Researcher: The site on this Geodermatophilaceae acetyltransferase mixes histidine and tyrosine rings with greasy side chains and charged groups. How does a small binder cover the nonpolar surfaces while satisfying the polar ones?

The target sequence is: MEITVVDVPERGRFEIRDGERVVGLASYHVHEGVMTLPHTEIDPTMGGRGLGTQLVATVLTAARERGLHVLPYCSFIRKYLVDHPEQLDLVADADRPTFGLAPAHS

The starting binder, an 80-residue miniprotein, is: QHYLYMSAKEAMDIAKIARNRIKKEKGGDKKAIKELEKLEKKFKKMHENGDDSGLDKTKKELMKVMKKNDPEMYKHMHPQ

Modeller: The binder approaches with its N-terminal loop and its first and fourth helices. All the structures and outcomes here are computed rather than measured, and real binding may differ.

Researcher: In that loop, binder Leu4 rests against target His29 and Pro38. Does leucine 4 to histidine sacrifice predicted binding strength?

Modeller: Yes, a great deal of it. The model cannot place this variant with confidence. A polar ring is probably a poor substitute for leucine's nonpolar branches here.

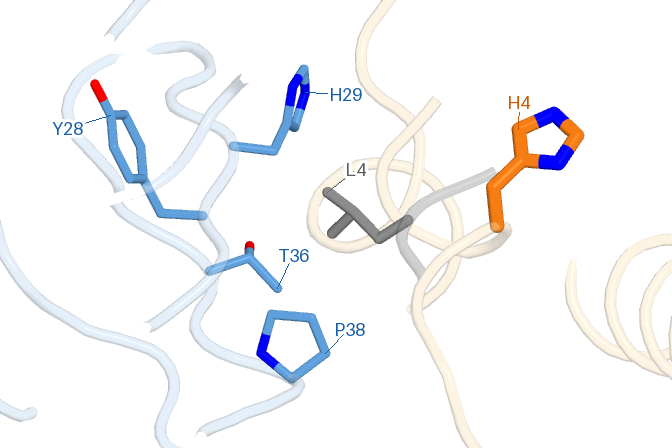
Leucine 4 to histidine, overlaid on the earlier pose near target Tyr28, His29, Thr36 and Pro38, with the old side chain gray, the new one orange and the target blue. In every panel, a dashed line is a polar contact in that particular model; a bond that most other predictions lack is treated as absent in the text.

Researcher: Binder Ile14, in the first helix, and Met73, in the fourth, both lean on target Tyr73. What are isoleucine 14 to threonine and methionine 73 to valine together likely to do to binding?

Modeller: Likely diminish it greatly, and no reliable pose emerges. Both side chains shrink and one turns polar, which may leave the target's ring poorly covered, though neither edit can be blamed individually.

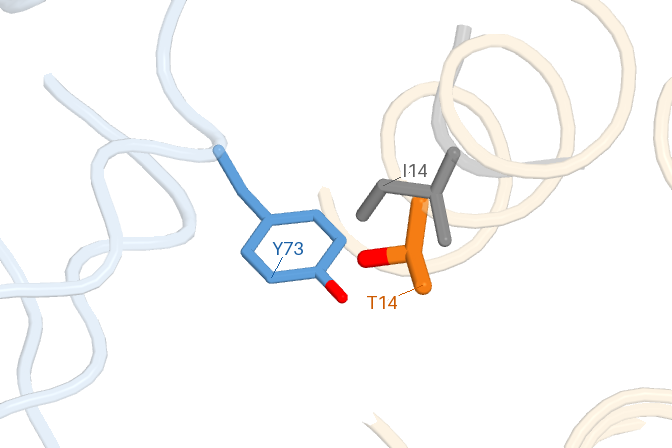
Isoleucine 14 to threonine, beside target Tyr73.

Researcher: Binder Lys75, in the fourth helix, lies against target His31 and forms a salt bridge with Glu32. Might the lysine 75 to tyrosine variant be expected to bind more poorly?

Modeller: Yes, poorer binding is expected. Its placement is uncertain, but tyrosine has no positive charge to offer the glutamate, which is a plausible cause.

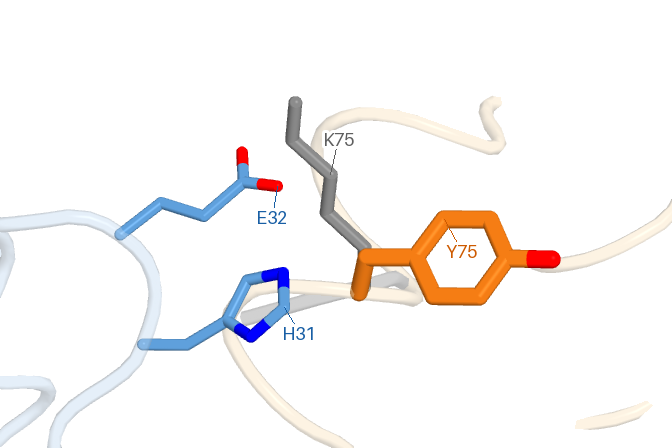
Lysine 75 to tyrosine, with target His31 and Glu32.

Researcher: Binder Pro79, in the tail, only grazes target His29. Should proline 79 to serine be considered a downgrade?

Modeller: Yes, a predicted downgrade, with no dependable pose. So faint a contact hardly explains that. Perhaps proline's ring keeps the tail in a useful shape.

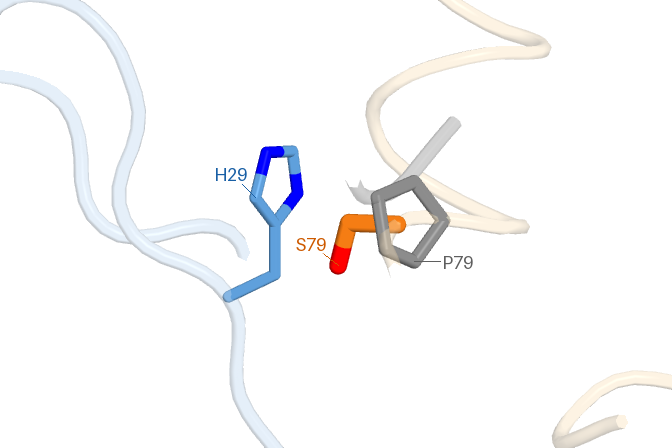
Proline 79 to serine, near target His29.

Researcher: Binder Ser7, in the opening loop, has no lasting target contact, while Glu10, in the first helix, packs against and hydrogen-bonds to target His39. Do serine 7 to threonine and glutamate 10 to aspartate improve affinity?

Modeller: Yes, predicted affinity improves greatly, and this becomes the working design. Asp10 keeps both interactions with His39, which Thr7 just brushes. Binder Tyr5 gains a backbone hydrogen bond to target Ser27, Met6 settles on target Pro38, and binder His76 hydrogen-bonds to the backbone of target His31. The shorter acid may let the binder sit closer, but the credit belongs to the pair.

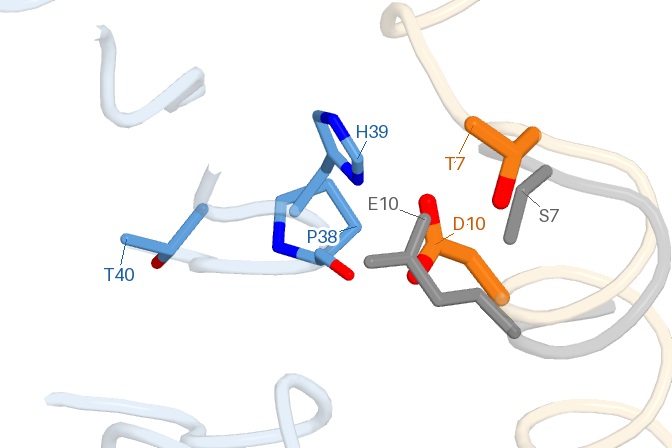
Glutamate 10 to aspartate and serine 7 to threonine, with target Pro38, His39 and Thr40.

Researcher: With binder Asp10 now bonded to target His39, does aspartate 10 to tyrosine sacrifice binding strength?

Modeller: Yes, predicted strength falls sharply, and the pose becomes uncertain. A bulky neutral ring probably cannot reproduce the way a carboxylate meets that histidine.

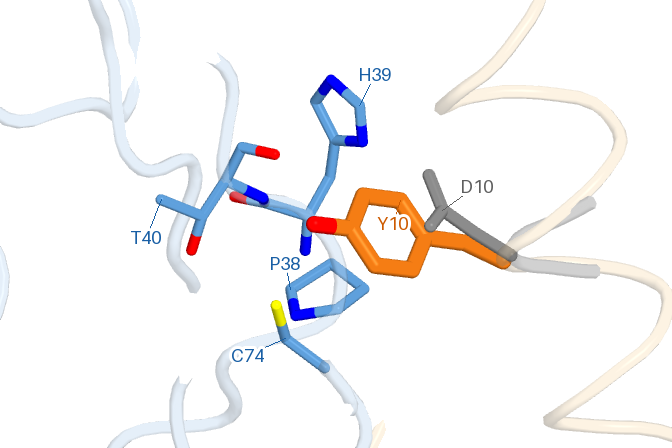
Aspartate 10 to tyrosine, overlaid on the earlier pose near target Pro38, His39, Thr40 and Cys74.

Researcher: Binder Ile14 still rests on target Tyr73. What's isoleucine 14 to leucine likely to do to binding?

Modeller: Likely diminish it. Leu14 still reaches the ring, but binder His76 loses its hydrogen bond to the backbone of target His31. Moving a branch within the side chain may alter how the whole binder sits, so shape seems to matter as well as greasiness.

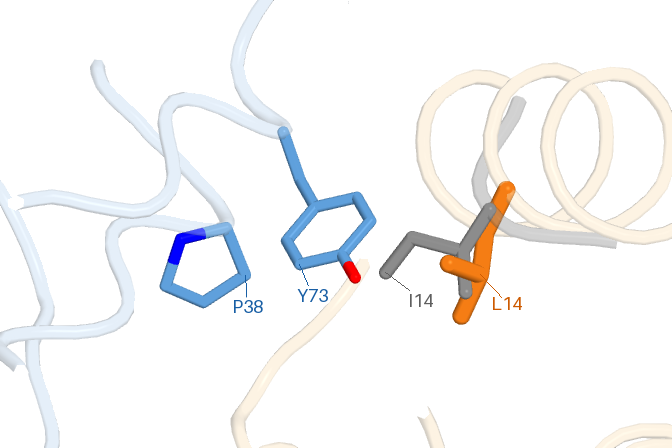
Isoleucine 14 to leucine, with target Pro38 and Tyr73.

Researcher: Binder Asp10 holds target His39, and Arg21, farther along the helix, packs against and hydrogen-bonds to target Thr98. Might a variant with aspartate 10 to glutamate and arginine 21 to tyrosine bind more poorly?

Modeller: Yes, much poorer binding is expected, with no trustworthy pose. Glutamate does reach His39 in the starting design, so losing arginine's long, flexible hydrogen-bond donor may contribute. The two effects cannot be separated.

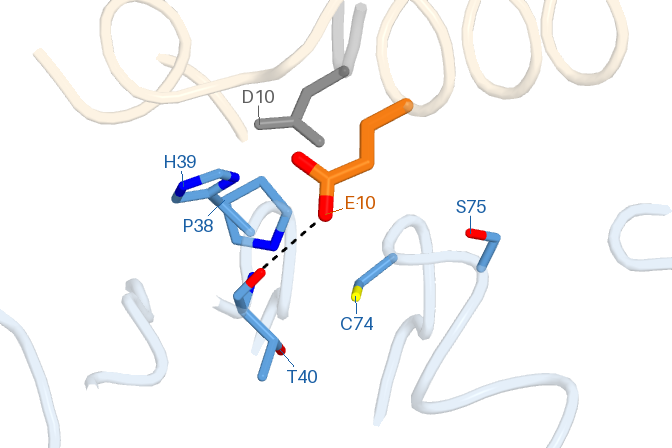
Aspartate 10 to glutamate, with target Pro38, His39, Thr40, Cys74 and Ser75.

Researcher: In the working design, binder Leu4 touches target Tyr28, His29 and Pro38. Is leucine 4 to alanine a downgrade?

Modeller: Yes, a large predicted downgrade. Ala4 makes no steady contact, binder Tyr5 lets go of target Ser27 and His39, and binder Met6 leaves target Pro38. Leucine appears to anchor the whole loop, and a methyl group seems too small for that job.

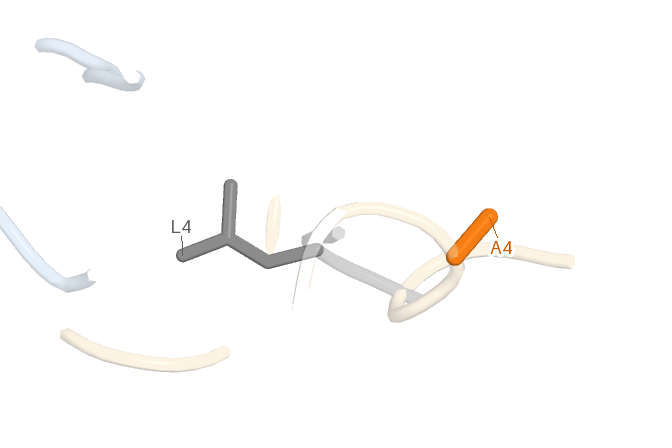
Leucine 4 to alanine, with the old binder overlaid on the new pose and no target residue near enough to draw.

Researcher: Binder His76, in the fourth helix, packs against target His31, Val34 and Leu71. It hydrogen-bonds to the His31 backbone and makes a backbone hydrogen bond with target Thr36. Does histidine 76 to tyrosine improve affinity?

Modeller: Yes, predicted affinity improves, and the edit joins the working design. Tyr76 gives up the bond to His31 but retains the packing and the Thr36 bond, while binder Met77 gains contact with Thr36. The larger ring probably covers the nonpolar valine and leucine well enough to outweigh the lost bond.

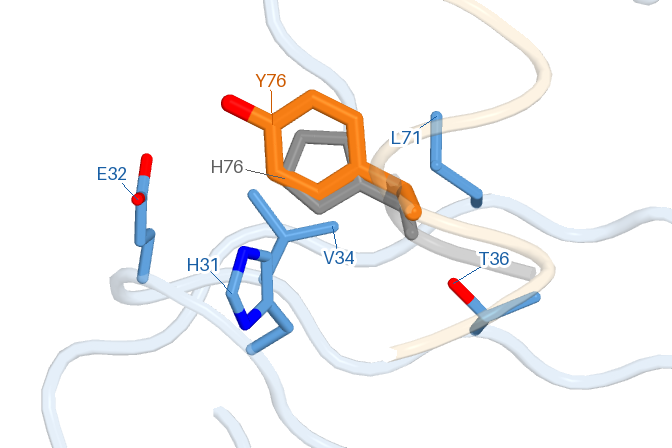
Histidine 76 to tyrosine, with target His31, Glu32, Val34, Thr36 and Leu71.

Researcher: Binder Leu4 sits on target Tyr28, His29 and Pro38, whereas Glu35, in the second helix, has no regular target partner. Do leucine 4 to serine and glutamate 35 to glutamine sacrifice binding strength?

Modeller: Yes, the prediction is weaker. Neither new residue holds on to the target. Binder Tyr5 shifts from target Ser27 and His39 to His29 and Pro38, and binder Met6 loses Pro38. The resemblance to the alanine variant points toward position 4, with Tyr5 perhaps partly filling the vacancy, though the other edit could contribute.

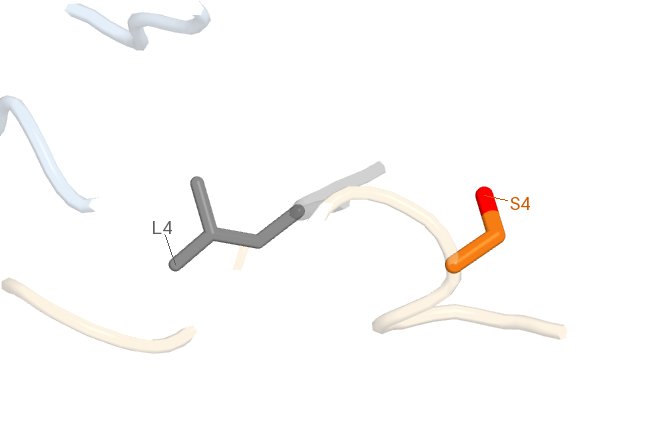
Leucine 4 to serine, with the old binder overlaid on the new pose and no target residue within drawing range.

Researcher: Binder Ile14 and Met73 both contact target Tyr73. What are isoleucine 14 to leucine and methionine 73 to tryptophan likely to do to binding?

Modeller: Likely diminish it greatly. Both new residues pack on target Tyr73, and Trp73 also hydrogen-bonds to it and reaches target Thr98. However, binder Arg21 loses Thr98 altogether, and binder Lys75 comes off target His31. The big indole may crowd out the arginine, but Leu14 is already unfavorable alone in an earlier design, so tryptophan's share is unclear.

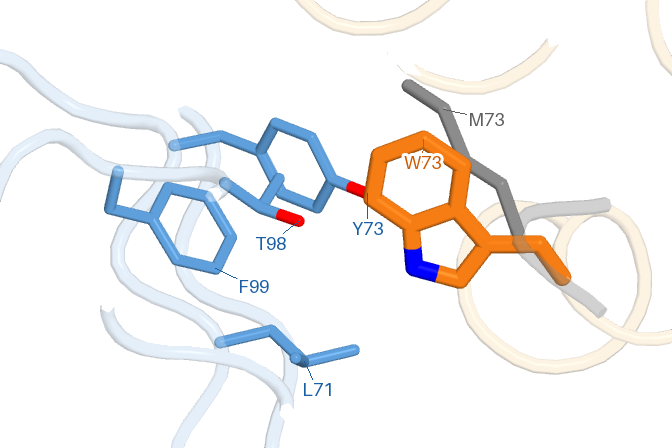
Methionine 73 to tryptophan, with target Leu71, Tyr73, Thr98 and Phe99.

Researcher: Binder Asp10 remains paired with target His39. Might the aspartate 10 to glycine variant bind more poorly?

Modeller: Yes, far poorer binding is expected. Gly10 has no steady contact, binder Leu4 loses target Tyr28, and binder Met73 moves from target Tyr73 to Leu71. Removing the carboxylate probably costs a key hydrogen bond, and glycine may also loosen the helix.

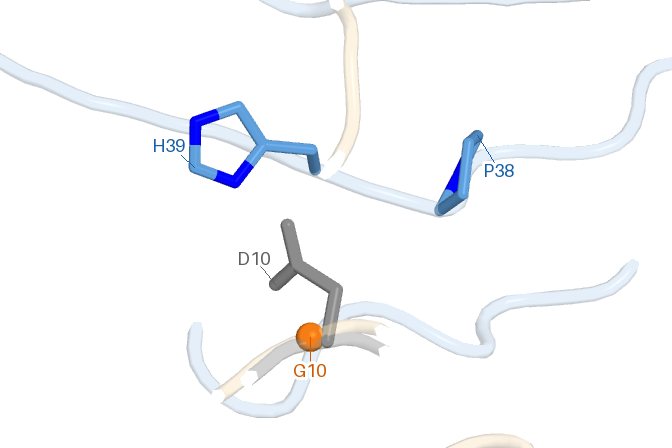
Aspartate 10 to glycine, with target Pro38 and His39.

Researcher: Binder Met6, in the opening loop, lies on target Pro38. Should methionine 6 to phenylalanine be considered a downgrade?

Modeller: No, it is a predicted upgrade, and the working design takes it on. Phe6 keeps the Pro38 contact, and aromatic faces often stack well on proline rings, which may explain the gain. Binder Met73 trades target Tyr73 for Leu71, but that also happens in the glycine variant, so it is no sure sign of improvement.

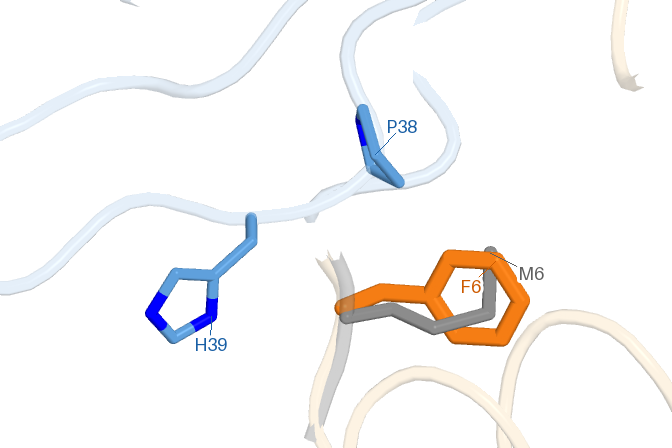
Methionine 6 to phenylalanine, with target Pro38 and His39.

Researcher: Binder Met46, in the second helix, has no consistent contact with the target. Does methionine 46 to isoleucine improve affinity?

Modeller: No, predicted affinity is about the same, so the working design keeps methionine. Ile46 also stays clear of the target, and exchanging nonpolar side chains there presumably leaves the interface undisturbed.

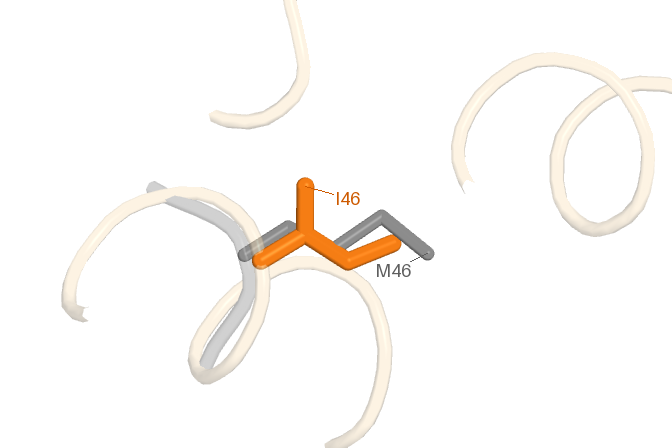
Methionine 46 to isoleucine, with no target residue close enough to show.

Researcher: Binder Met66, in the third helix, skims target Tyr73. Binder Tyr76 covers target His31, Val34 and Leu71 and has its backbone bond with Thr36. Do methionine 66 to serine and tyrosine 76 to glutamine sacrifice binding strength?

Modeller: Yes, the predicted loss is large. Ser66 has no steady contact. Gln76 keeps Thr36 and Leu71 and hydrogen-bonds to target Tyr73, but abandons His31 and Val34. Binder Lys75 loses its salt bridge to target Glu32, and binder Met73 returns from Leu71 to target Tyr73. Losing the ring is a plausible cause, although the serine may also unsettle the binder's fold.

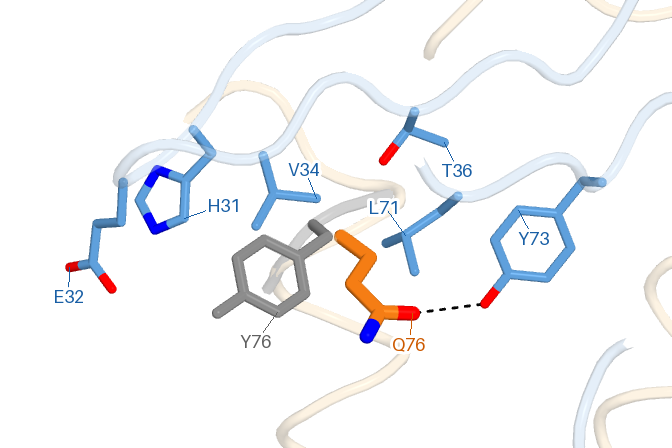
Tyrosine 76 to glutamine, with target His31, Glu32, Val34, Thr36, Leu71 and Tyr73.

Researcher: Which design comes out best overall?

Modeller: The one carrying methionine 6 to phenylalanine, serine 7 to threonine, glutamate 10 to aspartate and histidine 76 to tyrosine. It is predicted to bind far better than the starting design, with a confidently modelled interface.

Its sequence is: QHYLYFTAKDAMDIAKIARNRIKKEKGGDKKAIKELEKLEKKFKKMHENGDDSGLDKTKKELMKVMKKNDPEMYKYMHPQ

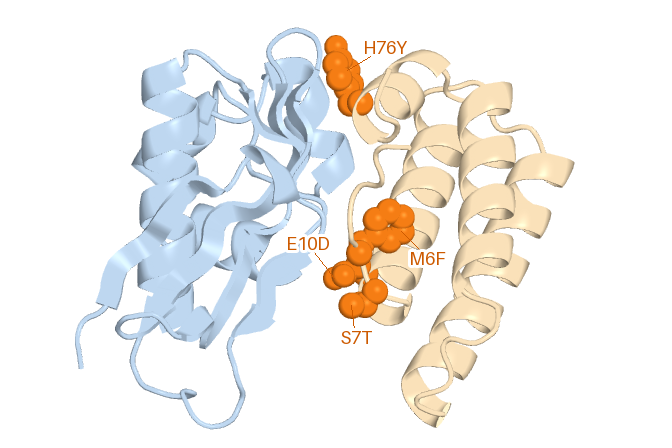
The final complex, with the target pale blue, the binder pale orange and the side chains that differ from the start as orange spheres.

Researcher: So what does this target want from a binder?

Modeller: In the opening loop, the predictions favor leucine at binder position 4, against target Tyr28, His29, Thr36 and Pro38, and phenylalanine at 6, on Pro38. Between them, Tyr5 meets target Ser27 and His39. In the first helix, they favor an acid at 10 for target His39, best as aspartate alongside binder Thr7, and isoleucine at 14 for target Tyr73. Binder Ile17 adds nonpolar cover for target Tyr73 and Phe99, and binder Arg21 supplies a hydrogen bond to target Thr98.

At the other end, they favor positively charged lysine at 75 for target Glu32, tyrosine at 76 over target His31, Val34 and Leu71, and proline at 79 by target His29. The methionines at 73 and 77 provide flexible nonpolar packing nearby.

The predictions disfavor small or polar replacements at 4, tyrosine or glycine at 10, leucine at 14 and losing the charge at 75. Changes at 21 and 73, and glutamine at 76, are suspect, though they appear only in paired edits. Throughout, a new hydrogen bond is no guarantee of better predicted binding when the packing around it is lost.